Engineer: The target is bacterial inosine-5'-monophosphate dehydrogenase: MQVGDIMHTDVKTASPNDTFADVAKIMHRHGISSVVVLDGAKLRGIVTERDIVNLVAAGGDPHTVRVEHGMTRRDLVTVSPKTDIAEAAELMVARNIRHLPVADTRGRVVGIISIRDLTRWAAEELSGGHEMPDIARSHKALRAANELAKKRRRGA

The starting design is a 65-residue minibinder: SEARKKFLKRFYRVIDSNDPRMEDIVFYYVLAQKNPKLSKEEKEEYKKYLLLELEEVVEDIEKNQ

Folding the sequences together gives this model.
């Protein structure tokens, strides 16, 4: 399962000169929580709902502050459509990020994927081909399996 | 299956809560599936456990809506 199988290709974008209010309107109109910032075809950053909340909490005026001055730029990270979903999930956790722009081999943004998309995918994978378990039966054995996964996460 | 469809309908209704417990389940699933020391049977048992945990999280979110 690759990023390209579940990514959103209708990427909503903003320019560096747009205000945070302009971006908030895009988010609201389309029901999305992040907007990719492009300067032409060049990826400049991403604005998330968290960035808007942080701006307002810091006393910024979203109607005047341009996104290039407050957007997420720190270790700007992308994946390719061929990236494995597991790798994308690991990257989001390792970098404490919730959205990944998807870029082609030329560096152009061709999609976006979020932790919500991965959560949807995982729920569909976990529930596929299995009977819903009886909660009362196997708690003790399942706890042991969960402890193994926690140790793996810390060692990764 | 009908149980799967019923569960997914409930899940889709609460996914927008952005509850971090649902996100943690994604991470645990990915780590378990990539673990070369887990047998195929152990991976399947762990998937059943994670589905149970996800159902419990969904139910808890539904109670707090």
């Amino acid at each position: 399962m690759q990023v390209g199988d579940i990514m959103h290709t209708d990427v909503k974008t903003a320019s560096p000169n747009d205000t945070f209010a302009d971006v908030a309107k895009i988010m609201h109109r389309h029901g999305i929580s992040s907007v990719v910032v492009l300067d032409g075809a060049k990826l400049r950053g991403i604005v998330t709902e968290r960035d808007i909340v942080n701006l307002v909490a810091a006393g910024g005026d979203p109607h005047t502050v341009r996104v290039e001055h407050g957007m997420t730029r720190r270790d700007l990270v992308t994946v390719s459509p061929k990236t494995d979903i597991a790798e994308a999930a690991e990257l989001m956790v390792a970098r404490n990020i919730r959205h990944l722009p998807v870029a082609d081999t030329r560096g152009r943004v061709v999609g976006i994927i979020s932790i919500r998309d991965l959560t949807r995918w995982a729920a569909e994978e976990l529930s596929g081909g299995h009977e819903m378990p009886d909660i009362a039966r196997s708690h003790k054995a399942l706890r042991a399996a969960n402890e193994l996964a926690k140790k793996r996460r810390r060692g990764a | 299956s009908e149980a799967r469809k019923k569960f997914l309908k409930r899940f889709y209704r609460v996914i927008d809560s952005n509850d971090p417990r649902m996100e943690d389940i994604v991470f645990y699933y990915v780590l378990a599936q990539k673990n070369p020391k887990l047998s195929k049977e152990e991976k399947e048992e762990y998937k059943k456990y994670l589905l149970l945990e996800l159902e419990e999280v969904v139910e808890d979110i539904e109670k707090n809506q």

Where does it sit?

Analyst: Its three helices gather around the target helix running from Ile115 to Ser127, also reaching the Ala86 to Val93 stretch and the Met132 loop. Residues numbered above 65 are the target's, and the rest are the binder's. All structures and binding effects here are computed, with no experimental test. Each design is compared with the working design, and its swaps are kept only if it does better.

Engineer: What does N18G/F27L do?

Analyst: It is predicted to impair binding. Loop residue Asn18 only grazes Arg98, and glycine makes no lasting contact. On helix 2, Phe27 lies against Val93 and Arg153, while the smaller leucine reaches only Val93. Either swap could be responsible.

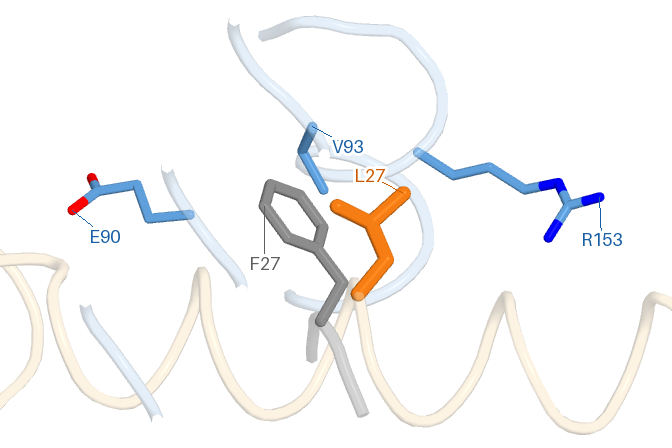
F27L near target Glu90, Val93 and Arg153, with the old side chain gray, the new one orange and target residues blue. In every panel, a dashed line is a polar contact in that particular model; only those that persist from model to model count as bonds in the text.

Engineer: And F27L/K48I/E55G?

Analyst: Predicted affinity falls sharply. Leu27 again misses Arg153. On helix 3, Ile48 finds His130, but Gly55 gives up the glutamate's contact with Met132. Glycine may also loosen the helix.

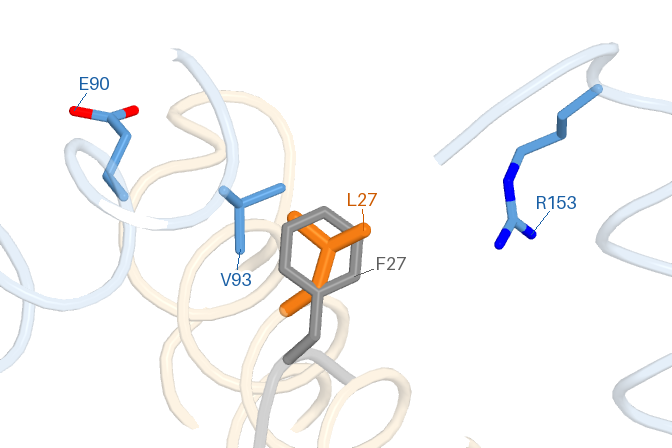
F27L beside target Glu90, Val93 and Arg153.

Engineer: How about L31F/E55M?

Analyst: This pair is predicted to be beneficial and becomes the working design. Phe31 on helix 2 rests against Glu90, whereas leucine touches Arg152. Met55 keeps Met132 and adds Pro133 and Ile135, a greasy patch that plausibly suits methionine better than a charged glutamate. Phe27 also picks up Ala89 and Ile115. The credit can't be divided between the swaps.

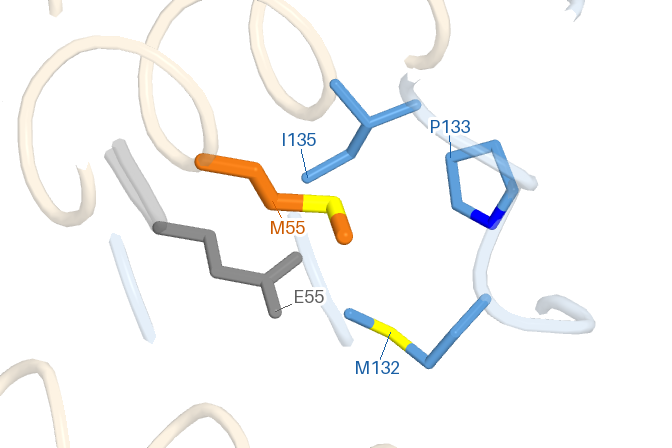
E55M with target Met132, Pro133 and Ile135.

Engineer: What happens with E44L/K47I?

Analyst: It comes out far behind in the prediction. Both sit on helix 3, where Glu44 has no stable partner and Lys47 leans on Leu126. The variant can't be placed reliably on the target, so its contacts offer no explanation.

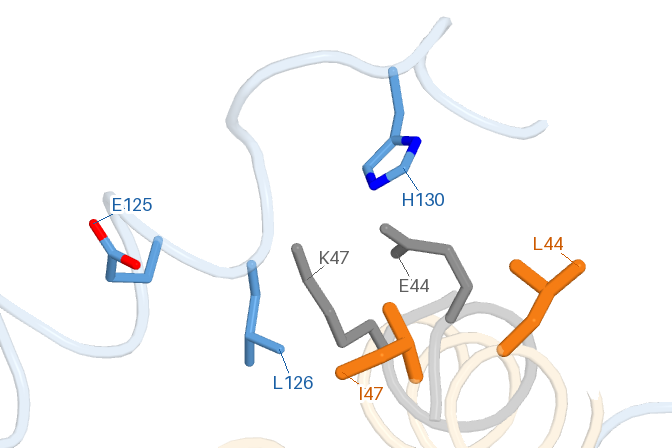
K47I and E44L laid onto the earlier design's pose, with target Glu125, Leu126 and His130.

Engineer: L8V/E23Y/K34R?

Analyst: That is expected to be a much weaker binder. Leu8 on helix 1 covers Ala123 and Glu124, but the shorter valine just brushes Ser127. On helix 2, Tyr23 trades the salt bridge to Arg98 for packing against Arg98 and Thr119, keeping Ile115. Arg34 retains lysine's Glu90 salt bridge and adds one to Asp84. Lost packing at position 8 is one plausible cause.

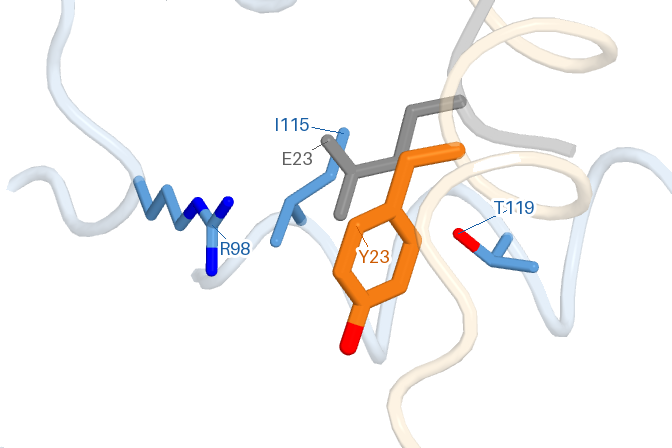
E23Y among target Arg98, Ile115 and Thr119.

Engineer: What about A3G/L8Y?

Analyst: It is predicted to be strongly deleterious, and its placement is uncertain. The swaps replace Ala3, which touches Met132, and Leu8. Glycine might fray helix 1, or tyrosine might fit poorly against the target helix, but both are guesses.

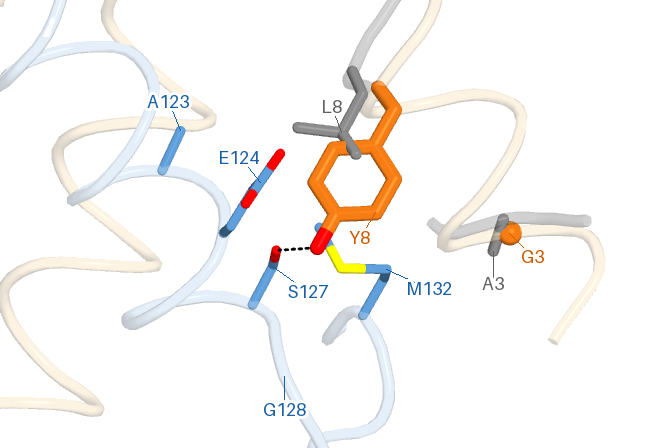
L8Y and A3G near target Ala123, Glu124, Ser127, Gly128 and Met132.

Engineer: How does R4M/K48R/L51V fare?

Analyst: Predicted affinity drops steeply. Arg4 on helix 1 hydrogen-bonds to Ser127 and to the backbone of Glu124 and Ser127. Methionine lacks side-chain donors and simply lies against Ser127 and Met132. On helix 3, Val51 keeps Leu126 and Pro133 but loses leucine's reach to Ser127 and Met132, while Arg48 hardly meets Pro133. The hold on the end of the target helix seems to loosen from both sides.

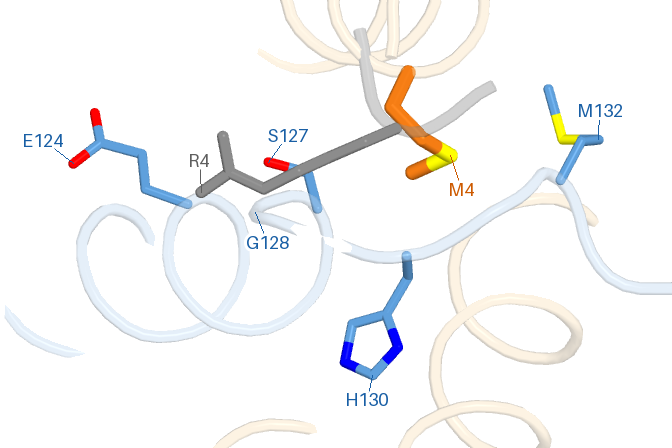
R4M with target Glu124, Ser127, Gly128, His130 and Met132.

Engineer: And R4K/F7W?

Analyst: This one comes out behind in the prediction. Lys4 keeps the charge and touches Ser127, but makes none of arginine's hydrogen bonds. Trp7 keeps phenylalanine's Met132 contact and hydrogen-bonds to Ser127 instead of packing there. Charge alone may not substitute for arginine's branched set of donors, though the tryptophan could also contribute.

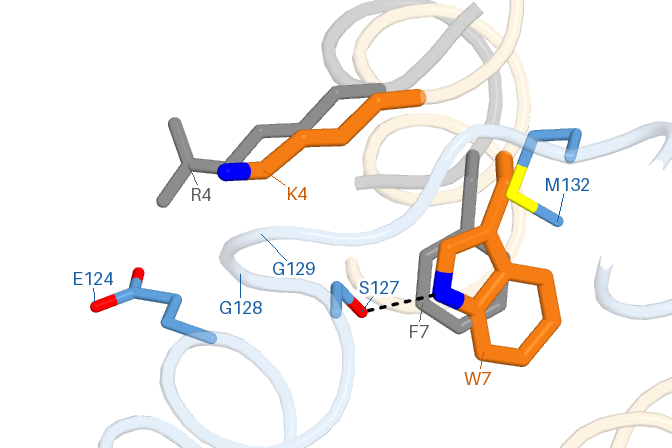
R4K and F7W beside target Glu124, Ser127, Gly128, Gly129 and Met132.

Engineer: What does Y29N/L52D do?

Analyst: It is expected to be a weaker binder. Tyr29 on helix 2 spreads across Trp121, Glu125 and Leu126, whereas asparagine only skims Leu126. Leu52 on helix 3 meets Pro133, Ile135, Ser138 and Leu142, and aspartate retains just Pro133. Small polar groups probably serve these largely nonpolar surfaces poorly.

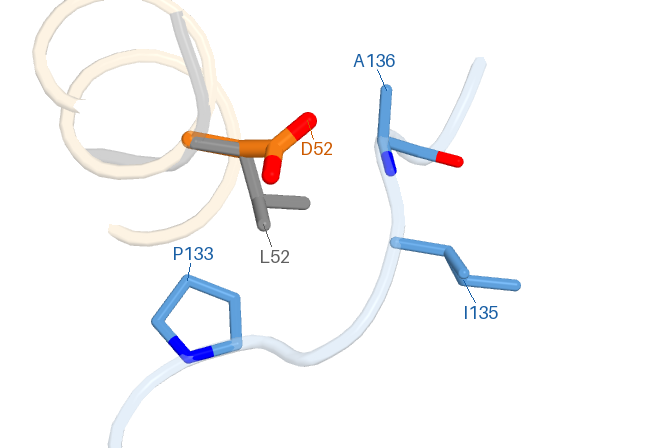
L52D near target Pro133, Ile135 and Ala136, with the old binder laid onto the new pose.

Engineer: F11W/F27Y?

Analyst: The pair is predicted to impair binding severely. Trp11 on helix 1 meets Thr119, Arg120 and Ala123, just as phenylalanine does. Tyr27 keeps Val93 and Ile115 but loses Ala89. Elsewhere, Phe7 leaves Ser127, Val26 leaves Ala122 and Val30 leaves Trp121, suggesting that the extra bulk nudges neighbors away.

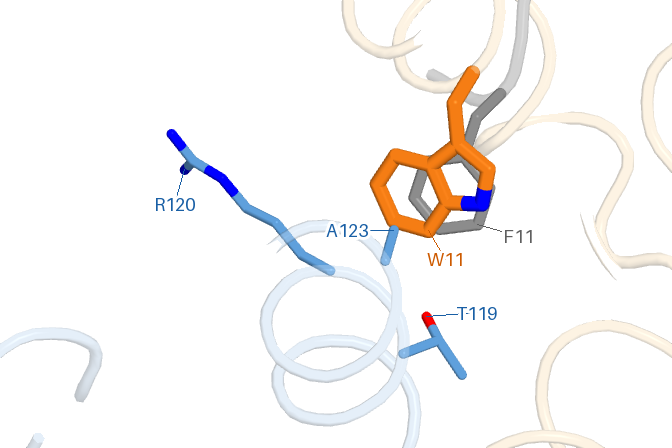
F11W against target Thr119, Arg120 and Ala123.

Engineer: How about I15Y/E44S?

Analyst: Predicted affinity falls. Ile15 on helix 1 nestles against Arg116 and Arg120, which tyrosine scarcely reaches despite its size. Position 44 has no steady partner either way. The arginines' nonpolar stems may suit a compact, branched side chain better.

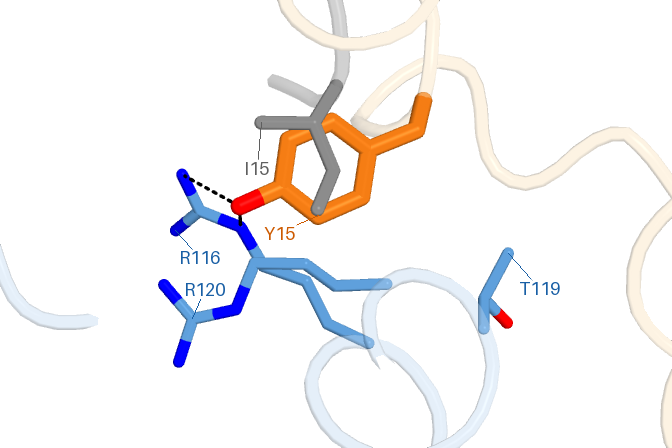
I15Y with target Arg116, Thr119 and Arg120.

Engineer: And D16V/F27W/L51M?

Analyst: It lands far behind in the prediction. Val16 on helix 1 cannot form aspartate's salt bridge with Arg116. Trp27 keeps Ala89, Val93 and Ile115, but nearby Tyr28 loses Arg153 and Phe31 loses Glu90. Met51 lets go of Pro133. The missing charge pair and crowding on helix 2 are both candidates.

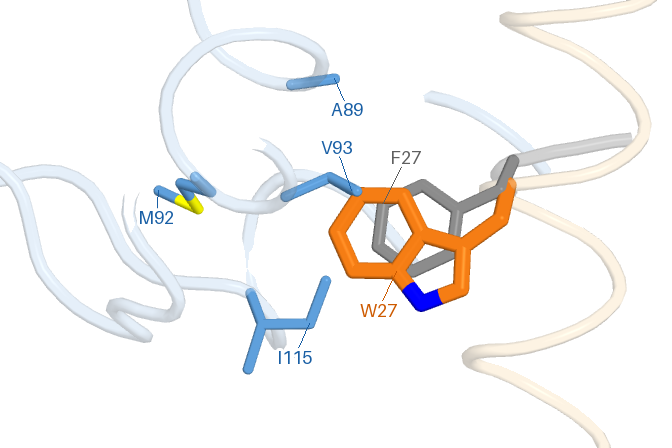
F27W among target Ala89, Met92, Val93 and Ile115.

Engineer: What about E44A/Y49F?

Analyst: That is predicted to be neutral, so the working design stays. Ala44, like glutamate, has no lasting contact. Phe49 on helix 3 keeps Leu142 and gains Ile135, while Met55 loses Ile135. Neither the acid nor the tyrosine hydroxyl appears essential.

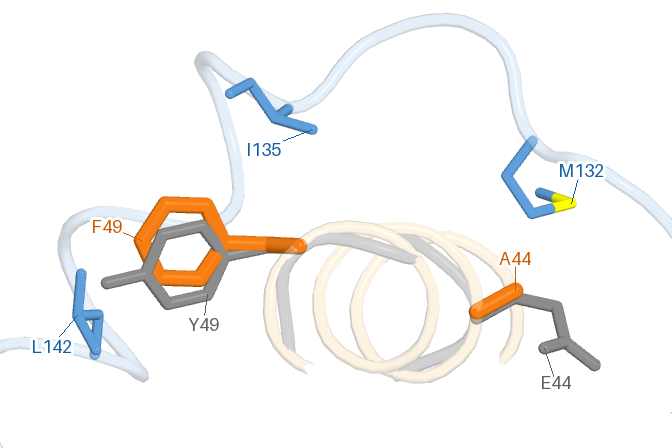
Y49F and E44A near target Met132, Ile135 and Leu142, with the old binder laid onto the new pose.

Engineer: What does V26A/V30I/K48R do?

Analyst: It is predicted to improve binding, and becomes the working design. On helix 2, Ala26 keeps Thr119 but gives up Leu118 and Ala122. A turn along, Ile30 keeps valine's Ala86, Ala89 and Trp121 and extends to Ile85 and Leu118. Tyr29 picks up Ala122, and Lys34 switches its salt bridge from Glu90 to Asp84. Arg48 has no steady partner. Shrinking one side chain while enlarging its neighbor may fill this hydrophobic groove better, though no swap is isolated.

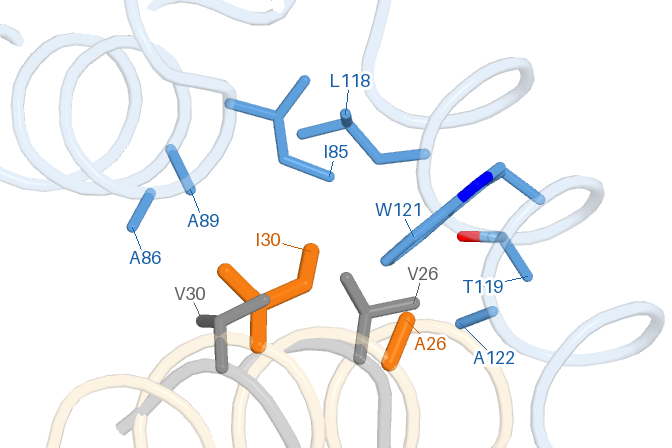
V30I and V26A with target Ile85, Ala86, Ala89, Leu118, Thr119, Trp121 and Ala122.

Engineer: L8F/L50F/L54I?

Analyst: The set is predicted to be highly deleterious. Leu8 touches Glu124, while on helix 3 Leu50 touches Leu126 and Leu54 touches Ala123. The variant has no trustworthy placement, so any clash from reshaping these leucines is conjecture.

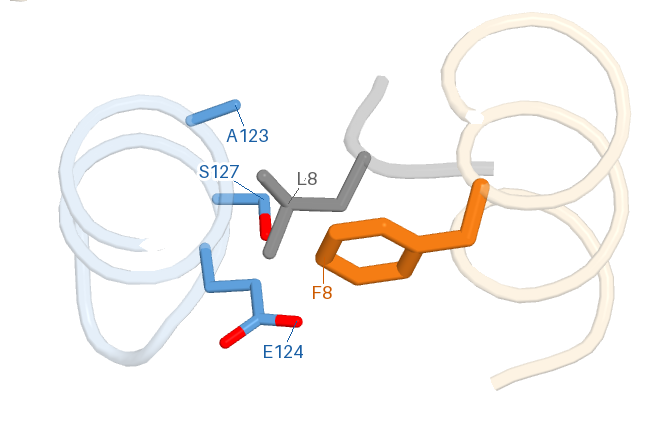
L8F beside target Ala123, Glu124 and Ser127.

Engineer: And E23Y/Y46N/Y49Q?

Analyst: Predicted affinity is essentially unchanged, so these aren't kept. Tyr23 drops the Arg98 salt bridge, keeps Ile115 and adds Thr119. On helix 3, Asn46 loses a faint touch on Ala149, and Gln49 meets Ala141 instead of Leu142. Since E23Y is tolerated here, the earlier L8V/E23Y/K34R loss more likely involves its other swaps.

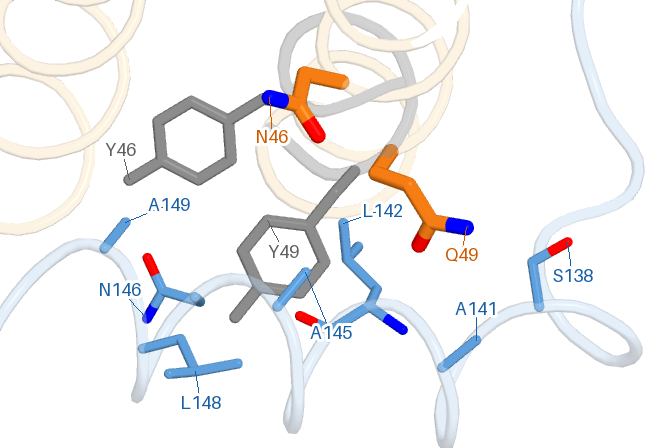
Y49Q and Y46N near target Ser138, Ala141, Leu142, Ala145, Asn146, Leu148 and Ala149.

Engineer: Which design is best overall?

Analyst: The one carrying V26A/V30I/L31F/K48R/E55M. It comes out far ahead of the start in the prediction, with a confidently modeled interface: SEARKKFLKRFYRVIDSNDPRMEDIAFYYIFAQKNPKLSKEEKEEYKRYLLLELMEVVEDIEKNQ

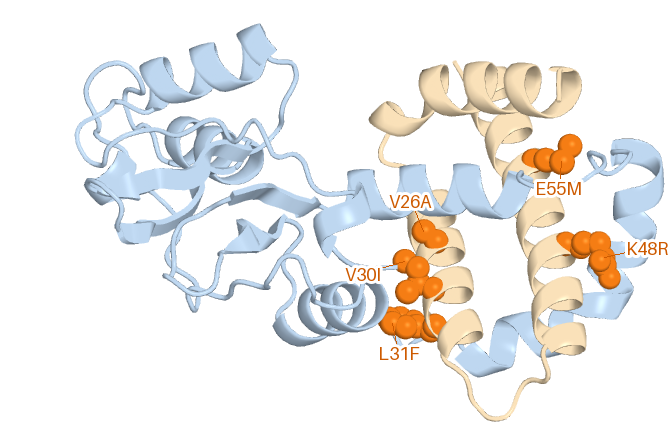
The whole final complex, with the target pale blue, the binder pale orange and side chains that differ from the start as orange spheres.

Engineer: So what does this target want?

Analyst: The predictions favor close hydrophobic packing around its Ile115 to Ser127 helix, with polar anchors at the edges. On binder helix 1, that means Leu8, Phe11 and Ile15, flanked by Arg4 hydrogen-bonding near Ser127 and Asp16 pairing with Arg116. On helix 2, they favor small Ala26 beside Ile30 in the groove by Leu118, Phe27 and Phe31 over Ala89, and Tyr29 across Trp121. On helix 3, they favor leucines at 50, 51, 52 and 54, with Met55 against Met132. Positions 23, 44, 46 and 49 look more forgiving.

They argue against resizing Leu8 or Phe27, enlarging Phe11 or Ile15, removing the anchors, and putting glycine or small polar residues at the main packing positions. Because every design combines swaps, each single-position preference remains an inference.